# A nanobody against a xylose isomerase-like TIM barrel protein

The starting design was a 119-residue nanobody directed at a xylose isomerase-like TIM barrel domain-containing protein from a Verrucomicrobiota bacterium. The target sequence may represent only one domain. All structures and effects on binding were computed by a predictive model, and none was measured.

Target sequence: MLDEIAAPHVGYWHDMGHIQIKENLGFLDHAEWLRTIAHRTIGCHMQDVNWPGQDHQPPFLGDMKLEPLTRLLPENCQIVWELSPRLSSEEVIQSRGIWKERFGE

Starting nanobody: QVQLVESGGGLVQAGGSLRLSCAASGSIGKYNVMGWYRQAPGKQRELVAAITVVDKLKYADSVKGRFTISRDNAKNTVYLQMNSLKPGDTAVYYCNLALVSYGYYPEYWGQGTQVTVSS

Predicted complex (target, then binder):
């Protein structure tokens, strides 16, 4: 879909959860995709996924190998968290704490 | 709205084989994972094997080389061929269907079928 509208000036926003779901189902390799599209990537919708498809989980509290995947994003990539509104404040705080520990943010 | 009908469990001697079947009724969409979990008394339910609509496979290490999962997408049916059974395979086996859609991922479980492997 994105490739159909991918004129050179249109930046790519990576959906961490949707692509992980596609990998879980057998349609692609998530890390290979990130490396392939990195030169066009300007932003990321960040989330974790419980296998096989429960998305919108707080980063680091799901089943993904999230840190190595996140390190494949370009340095200037804008990151926007995509969380379920059903999450407790405790889960969000825990997730943010782990994120700060791993990425210094 | 989705029902899972399991069959094929029973009592078997060590070294024997069983074949489990699970048919899903109702609408299960294009993107799903079917599989088998098991639970022995006092233990947590664990994944045994899963298969996607494009035949991507996942097996527990303890069953690799002995169990084979397959599916018939036309019948929405998953099969587990269990060979070289051991007493440690004794458990209730549950069929699982996970429907996969962005933001919506219901799971359905069969009622379970007992597999008992005698020494």
């Amino acid at each position: 879909m994105l490739d159909e509208i991918a004129a050179p000036h249109v930046g790519y926003w990576h959906d961490m959860g949707h692509i992980q779901i596609k990998e879980n189902l057998g349609f692609l390799d998530h890390a290979e995709w990130l490396r392939t599209i990195a030169h066009r990537t300007i932003g990321c919708h960040m989330q974790d996924v419980n296998w096989p498809g429960q998305d919108h989980q707080p980063p680091f509290l799901g089943d993904m190998k999230l840190e190595p995947l996140t390190r494949l994003l370009p340095e200037n990539c804008q990151i926007v968290w995509e969380l379920s509104p059903r999450l407790s404040s405790e889960e969000v705080i825990q997730s943010r704490g782990i994120w700060k520990e791993r990425f210094g943010e | 709205q989705v029902q899972l009908v399991e069959s094929g469990g029973g009592l078997v001697q060590a070294g024997g084989s069983l074949r489990l079947s699970c048919a899903a009724s109702g609408s299960i969409g294009k993107y799903n994972v079917m599989g088998w979990y098991r639970q022995a008394p006092g233990k947590q339910r664990e994944l045994v094997a899963a298969i996607t609509v494009v035949d991507k496979l996942k097996y527990a290490d303890s069953v690799k080389g002995r169990f084979t999962i397959s599916r018939d997408n036309a019948k929405n049916t998953v099969y587990l061929q269990m060979n070289s059974l051991k007493p440690g395979d004794t458990a209730v086996y549950y069929c699982n269907l996970a429907l996969v859609s962005y933001g919506y991922y219901p799971e359905y479980w069969g009622q379970g079928t007992q597999v008992t492997v005698s020494s």

Residues are numbered sequentially along each chain, without an antibody numbering scheme.

The nanobody sat across two stretches of the target. The first ran from helical His18, Ile21, Glu23 and Leu25 into loop residues Gly26 and Phe27. It was met by the binder's Tyr31 in CDR1, Thr52, Val54 and Lys56 in CDR2, and Val100 and Tyr102 in CDR3. The second was a loop from Trp51 to Asp55, met by the binder's Val33, Ala50, Lys58, Gly103 and Tyr105.

Each round was compared with the template, meaning the highest-ranked design at that point.

## Round 1: Thr52Asp/Lys56Thr

For the Thr52Asp/Lys56Thr variant, the predicted strength of binding shrank sharply. In the template, these CDR2 residues hydrogen-bonded to the target backbone, Thr52 at Leu25 and Lys56 at Glu23. The variant could not be placed reliably. Aspartate may have been costly to bury beside a leucine, and threonine lacks lysine's reach, but the two effects were not separated.

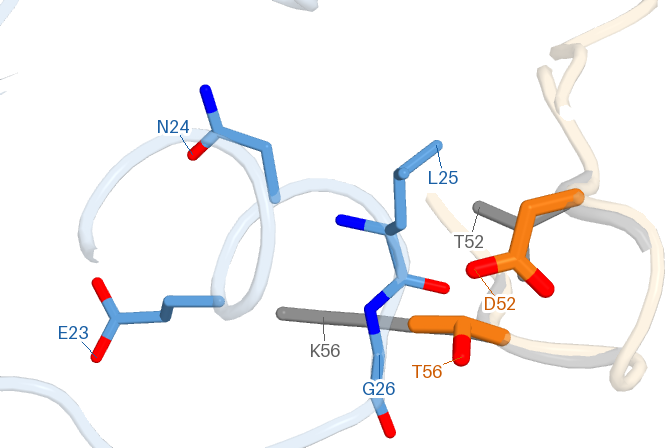
Thr52Asp/Lys56Thr laid onto the template's pose near target Glu23, Leu25 and Gly26, with old side chains gray, new ones orange and target residues blue. Here and below, any dashes link polar atoms that lie close in one sampled model; the text follows the consensus of the predictions, so the two can differ.

## Round 2: Val53Leu/Gly103Gln/Tyr105Phe

What Val53Leu/Gly103Gln/Tyr105Phe produced was weaker predicted binding. Val53 in CDR2 had only grazed target Phe27. In CDR3, the backbone of Gly103 had hydrogen-bonded to target Asp55, while Tyr105 lay against target Gly53 and Gln54. No dependable pose emerged, though a side chain at 103 might have disturbed that close backbone approach.

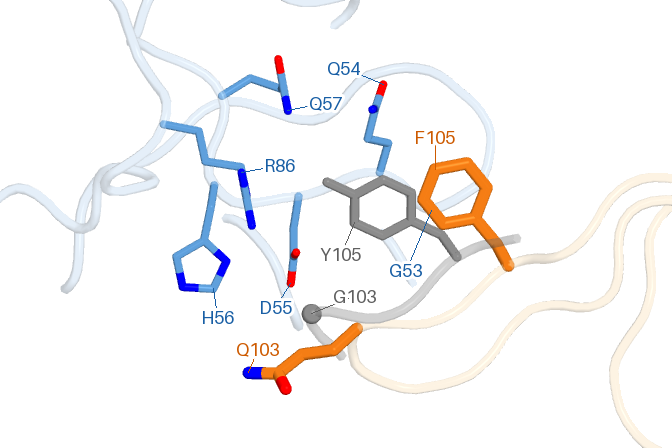
Gly103Gln and Tyr105Phe with target Gly53, Gln54, Asp55 and His56.

## Round 3: Tyr31Thr/Tyr102Phe/Tyr105Asn

The next set, Tyr31Thr/Tyr102Phe/Tyr105Asn, hurt binding in the model. Tyr31 had covered target Leu25 and Phe27, and Tyr102 had rested on target His18 and Ile21. The mutations removed the rings at 31 and 105 and the hydroxyl at 102. With the variant's position uncertain, the costly loss could not be identified.

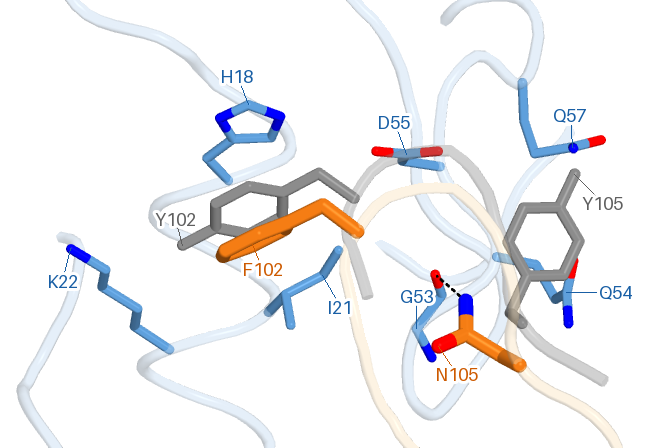
Tyr102Phe and Tyr105Asn with target His18, Ile21, Gly53 and Gln54.

## Round 4: Gly103Ile

In silico, Gly103Ile lowered affinity for the target. The backbone hydrogen bond to target Asp55 could no longer be assessed, because the complex was poorly defined. This single mutation did isolate position 103. Glycine permits close approaches and backbone angles that branched isoleucine resists, and either could explain the preference.

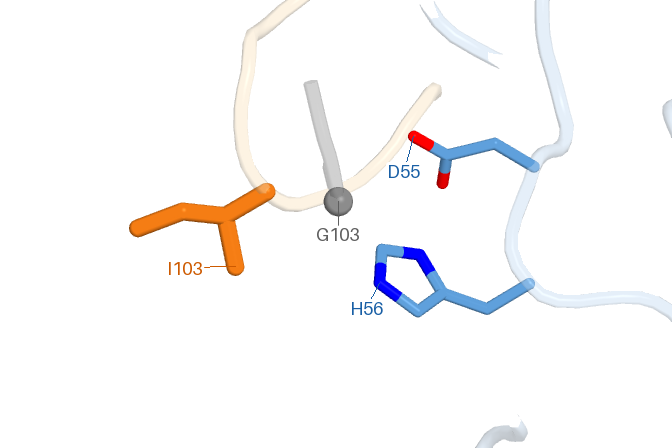
Gly103Ile laid onto the template's pose beside target Asp55 and His56.

## Round 5: Tyr31Arg/Lys58Gly/Val100Ile

When Tyr31Arg/Lys58Gly/Val100Ile was introduced, the model gave much looser binding. Tyr31 and Val100 had both touched target Leu25, and Lys58 in CDR2 had lain against target Trp51. Glycine removed the long chain with which lysine can cover an indole ring. That was a plausible cost, but the variant had no trustworthy pose to confirm it.

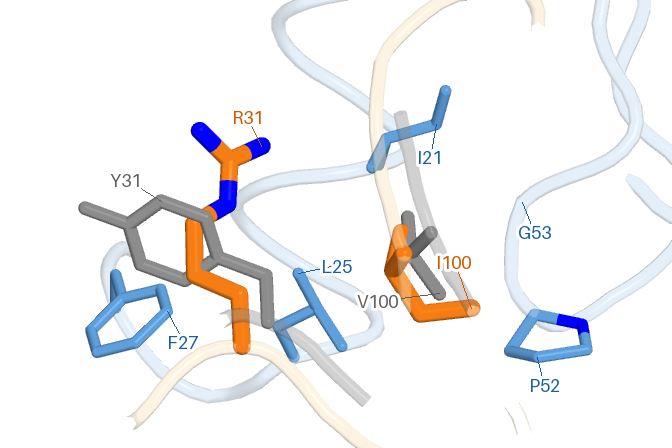
Tyr31Arg and Val100Ile with target Ile21, Leu25 and Phe27.

## Round 6: Asn32Leu/Thr52Ser/Val100Ala

The reading on Asn32Leu/Thr52Ser/Val100Ala was a large predicted loss in affinity. All three positions bordered target Leu25, although Asn32 in CDR1 only brushed it. Two side chains lost bulk while the third exchanged a polar amide for hydrocarbon. The model settled on no clear arrangement, and the result judged only the combination.

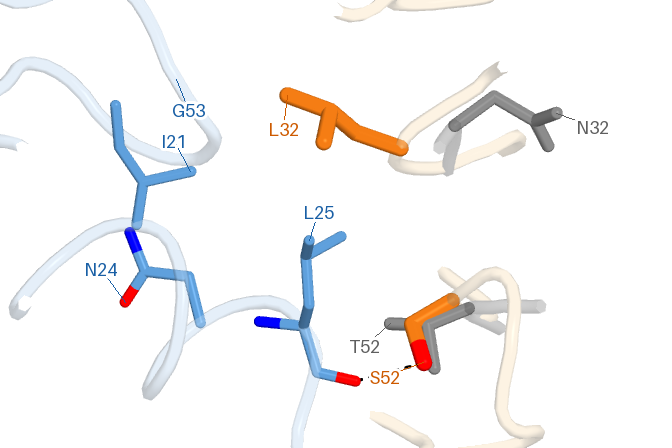
Asn32Leu and Thr52Ser with target Ile21, Asn24 and Leu25.

## Round 7: Val33Ala/Tyr102Arg/Tyr105Phe

For Val33Ala/Tyr102Arg/Tyr105Phe, the computed strength of binding fell. Val33 in CDR1 had supplied a nonpolar contact to target Trp51 and Pro52, which alanine would be less able to fill. Arginine replaced the ring beside target His18 and Ile21 with a flexible, charged chain. Both explanations remained conjecture, since the docking was unreliable.

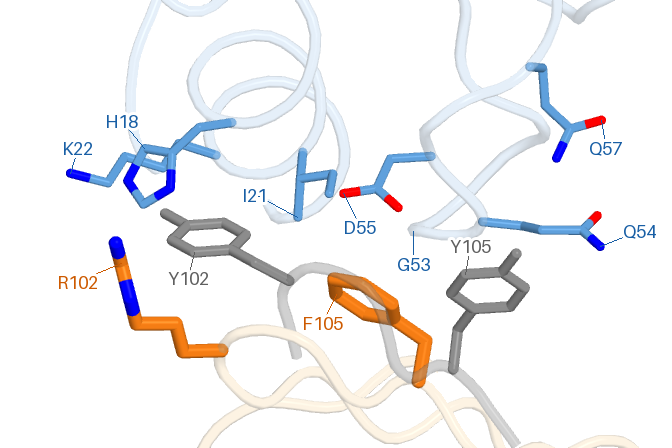
Tyr102Arg and Tyr105Phe with target His18, Ile21, Gly53 and Gln54.

## Round 8: Val53Ile

Val53Ile left predicted binding essentially unaltered. Valine had made a glancing contact with target Phe27, and isoleucine made no persistent contact at all. The position appeared peripheral, so an extra methylene had little to offer. The template was retained.

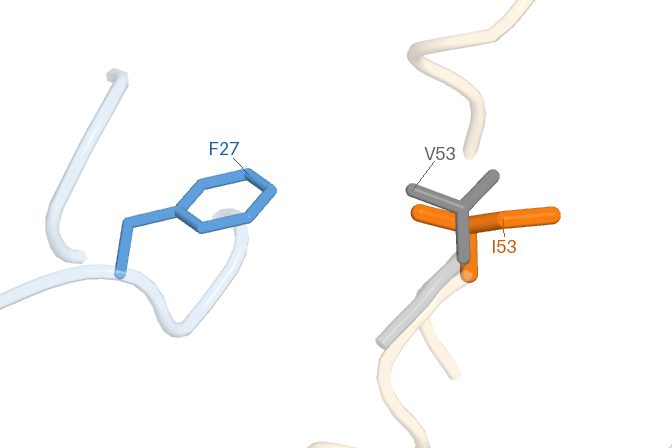
Val53Ile beside target Phe27.

## Round 9: Thr52Arg/Tyr102Ile/Tyr105Phe

The combination Thr52Arg/Tyr102Ile/Tyr105Phe badly hurt modelled binding and yielded no credible pose. Arginine was a long, charged replacement for a small residue bonded to the backbone of target Leu25. Isoleucine also removed the aromatic face beside target His18. Either could have contributed, as could the missing hydroxyl at 105.

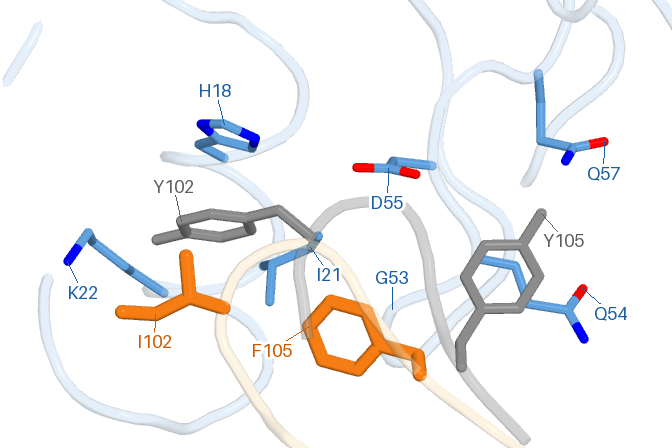
Tyr102Ile and Tyr105Phe with target His18, Ile21, Gly53 and Gln54.

## Round 10: Thr52Trp/Lys58Leu

In silico, Thr52Trp/Lys58Leu greatly lowered affinity. Tryptophan put a bulky ring where threonine had fitted against target Leu25, and leucine shortened the chain beside target Trp51. The new contacts could not be established. Crowding at 52 was a reasonable suspicion, though it was not tested alone.

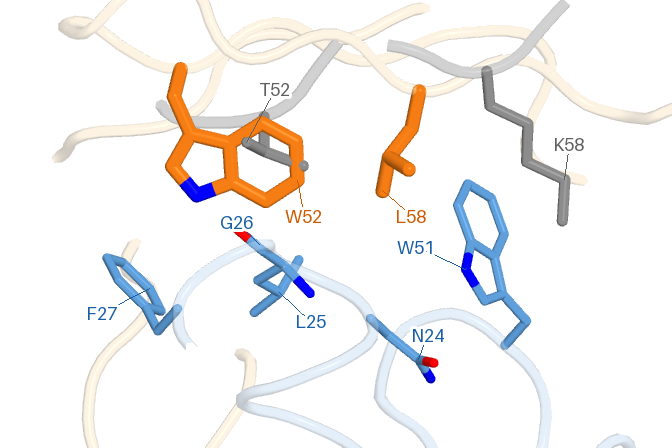
Thr52Trp/Lys58Leu with target Leu25, Gly26, Phe27 and Trp51.

## Round 11: Thr52Ser

Introducing Thr52Ser gave tighter predicted binding. Serine kept both the hydrogen bond to the backbone of target Leu25 and the contact with that residue, so the contacts alone did not explain the gain. Losing a methyl group may have let the hydroxyl settle more comfortably.

The mutation had also been present in round 6, which showed how a combination can conceal a useful change. This variant became the template.

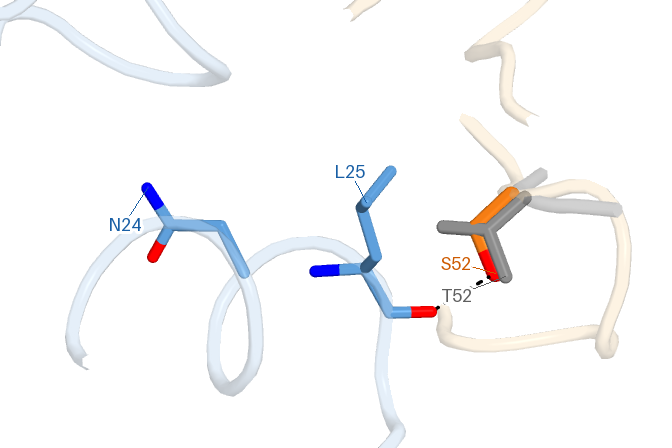
Thr52Ser with target Asn24 and Leu25.

## Round 12: Val33Tyr/Tyr105Phe

The reading on Val33Tyr/Tyr105Phe was a predicted loss in affinity. Tyr33 kept valine's contacts with target Trp51 and Pro52, reached Asn24 and Leu25, and hydrogen-bonded to the Asn24 backbone. Phe105 stayed against target Gly53 and Gln54. These contacts did not account for the decline: a residue could touch more of the target without the design improving.

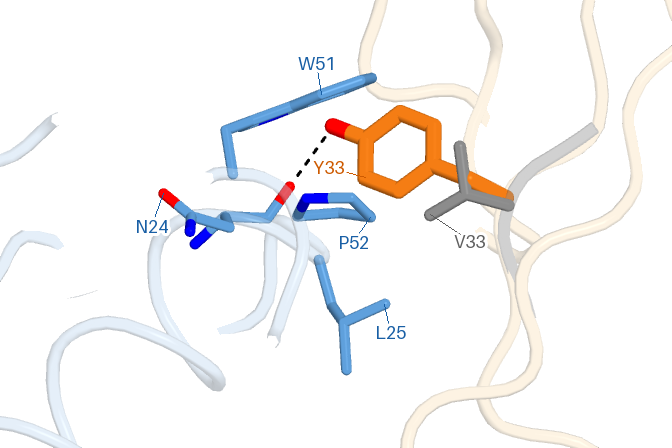
Val33Tyr with target Asn24, Leu25, Trp51 and Pro52.

## Round 13: Tyr31Asp/Ala98Ser/Pro106Ala

For the Tyr31Asp/Ala98Ser/Pro106Ala variant, the predicted strength of binding grew. Asp31 kept contact with target Leu25 but gave up Phe27. In CDR3, Ser98 rested against target Pro52, which alanine had only skimmed, while position 106 had no lasting target contact before or after.

The binder's Val100 also gained contacts with target Ile21 and Gly53. This suggested that CDR3 had resettled, perhaps helped by release of the proline constraint, although no single mutation could be credited. All three entered the template.

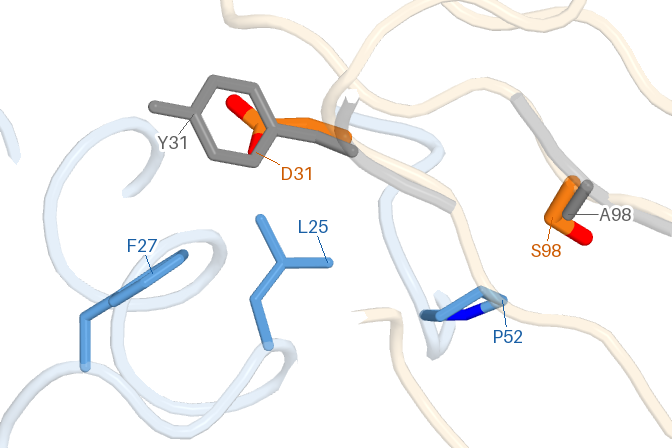
Tyr31Asp and Ala98Ser with target Leu25, Phe27 and Pro52.

## Round 14: Lys56Leu/Ser98Tyr/Tyr105Lys

What Lys56Leu/Ser98Tyr/Tyr105Lys produced was far weaker predicted binding, with no well-defined complex. Leucine could not reproduce the side-chain hydrogen bonding available to Lys56, which had bonded to the backbone of target Glu23. Meanwhile, a ring was added at 98 and removed at 105, both beside target Pro52. Any of these might have unsettled the interface.

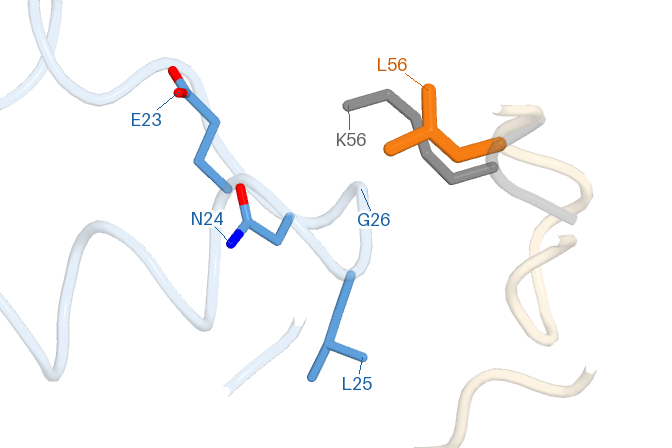
Lys56Leu with target Glu23, Asn24, Leu25 and Gly26.

## Round 15: Ser98Trp

Taken alone, Ser98Trp hurt binding in the model. Tryptophan still touched target Pro52, but the binder's Val100 lost target Ile21 and Gly53, and framework Leu47 lost target Trp51. The large ring apparently preserved its own contact at the expense of others.

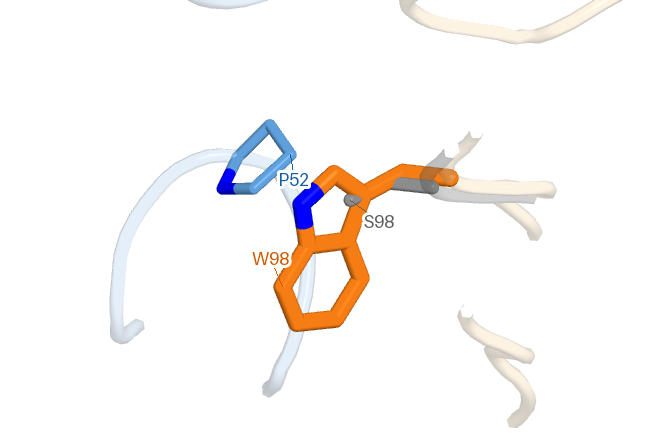
Ser98Trp beside target Pro52.

## Round 16: Leu99Asn/Val100Ala

In silico, Leu99Asn/Val100Ala raised affinity for the target. Neither leucine nor asparagine at 99 held a consistent target contact. Val100 had touched target Ile21 and Gly53, whereas Ala100 met Leu25, and the binder's Tyr102 gained contact with Ile21.

The smaller side chain may have made room for the tyrosine, but an indirect effect of Asn99 on CDR3 was equally possible. Both mutations were carried forward.

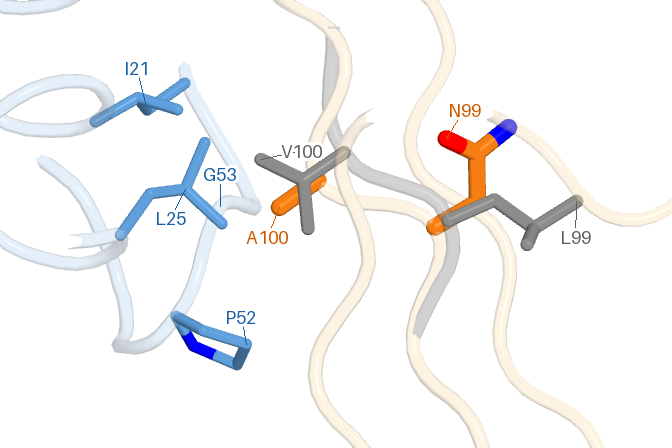
Leu99Asn/Val100Ala with target Ile21, Leu25, Pro52 and Gly53.

## Round 17: Ser98Phe

With Ser98Phe introduced, predicted binding became much looser. Phenylalanine touched target Gly53 as well as Pro52. However, the binder's Val33 lost Pro52, Asp31 shifted from target Leu25 to Phe27, and Tyr102 lost a hydrogen bond to target Asp15. As with tryptophan, a ring at 98 seemed to displace other parts of the interface.

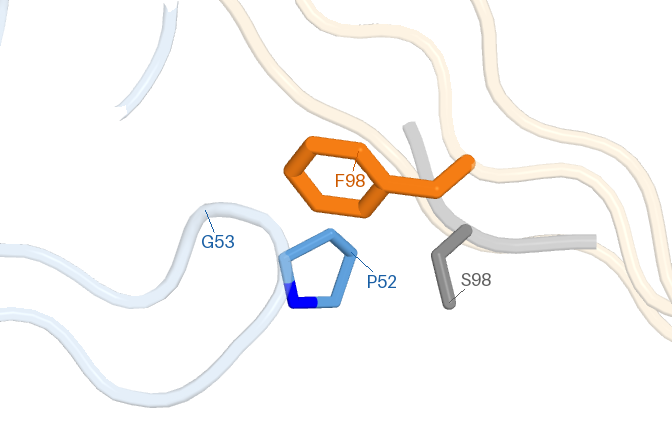
Ser98Phe with target Pro52 and Gly53.

## Round 18: Asn32His/Ala50Ile/Ala100Val

The reading on Asn32His/Ala50Ile/Ala100Val was a steep predicted loss in affinity. His32 remained marginal to target Leu25, and Val100 extended its contacts to target Ile21, Pro52 and Gly53. Ile50 in CDR2 still met target Trp51, but the binder's Val33 and Leu47 both lost it. The larger residue at 50 may have held the indole away from them, although that mutation was not isolated.

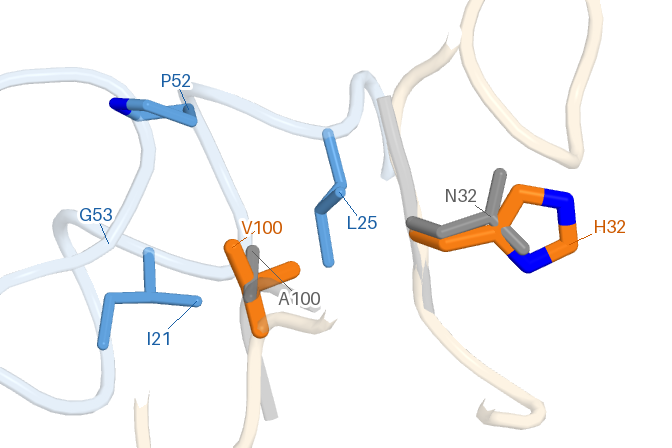
Asn32His and Ala100Val with target Ile21, Leu25, Pro52 and Gly53.

## Round 19: Gly103Tyr/Tyr105Lys

For Gly103Tyr/Tyr105Lys, the computed strength of binding dropped sharply. Tyr103 lost the backbone hydrogen bond to target Asp55 and only grazed His18. Lys105 formed a salt bridge with Asp55 and kept target Gly53, but gave up Pro52 and Gln54. The binder's Tyr102 also lost its hydrogen bond to target Gln47 and its contact with His56. The new charge pair apparently could not repay this disruption of CDR3.

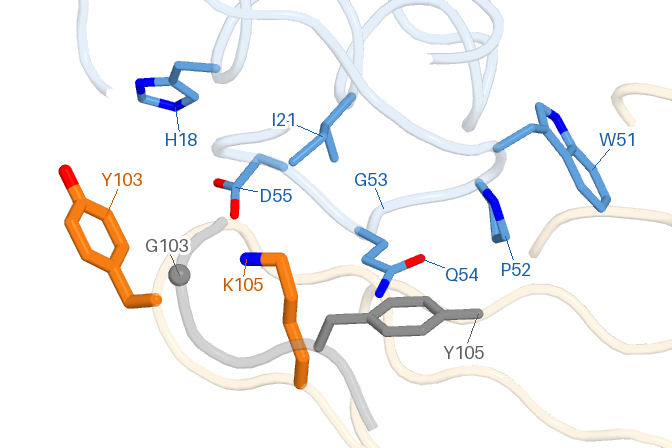
Gly103Tyr/Tyr105Lys with target His18, Pro52, Gly53, Gln54 and Asp55.

## The final design

The best design was the template from round 16, carrying Tyr31Asp/Thr52Ser/Ala98Ser/Leu99Asn/Val100Ala/Pro106Ala. Its predicted binding was far better than that of the starting nanobody, although the interface was modelled with only moderate confidence.

Final nanobody: QVQLVESGGGLVQAGGSLRLSCAASGSIGKDNVMGWYRQAPGKQRELVAAISVVDKLKYADSVKGRFTISRDNAKNTVYLQMNSLKPGDTAVYYCNLSNASYGYYAEYWGQGTQVTVSS

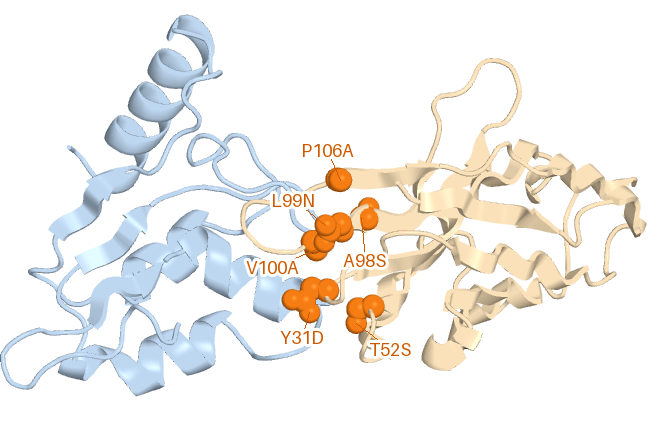
The whole final complex, with the target pale blue, the binder pale orange and side chains that differ from the start as orange spheres.

## What the target wants from a binder

Around target Leu25, the predictions favored compact side chains. Ser52 supplied a small hydroxyl at the target backbone, with Asp31 and Ala100 alongside, although those two were favored only within combinations. Lys56 reached the backbone of target Glu23, and Val54 covered Gly26 and Phe27.

At target Trp51 and Pro52, the favored design used the modest nonpolar side chains of Val33, Leu47 and Ala50, the long chain of Lys58 and a small Ser98.

In CDR3, it retained two tyrosines and the glycine between them. Tyr102 hydrogen-bonded to target Asp15 and Gln47 while lying against Gly17, His18, Ile21, Asp55 and His56. Gly103 offered its backbone to target Asp55, and Tyr105 covered Pro52, Gly53 and Gln54. Every variant that replaced either tyrosine ranked lower, though always with other mutations present.

The clearest things to avoid were aromatic rings at 98 and the replacement of Gly103. Bulky or charged residues at 52 were also disfavored, on evidence from combinations. Overall, the predictions favored small residues that let their neighbors fit over larger ones that added contacts of their own.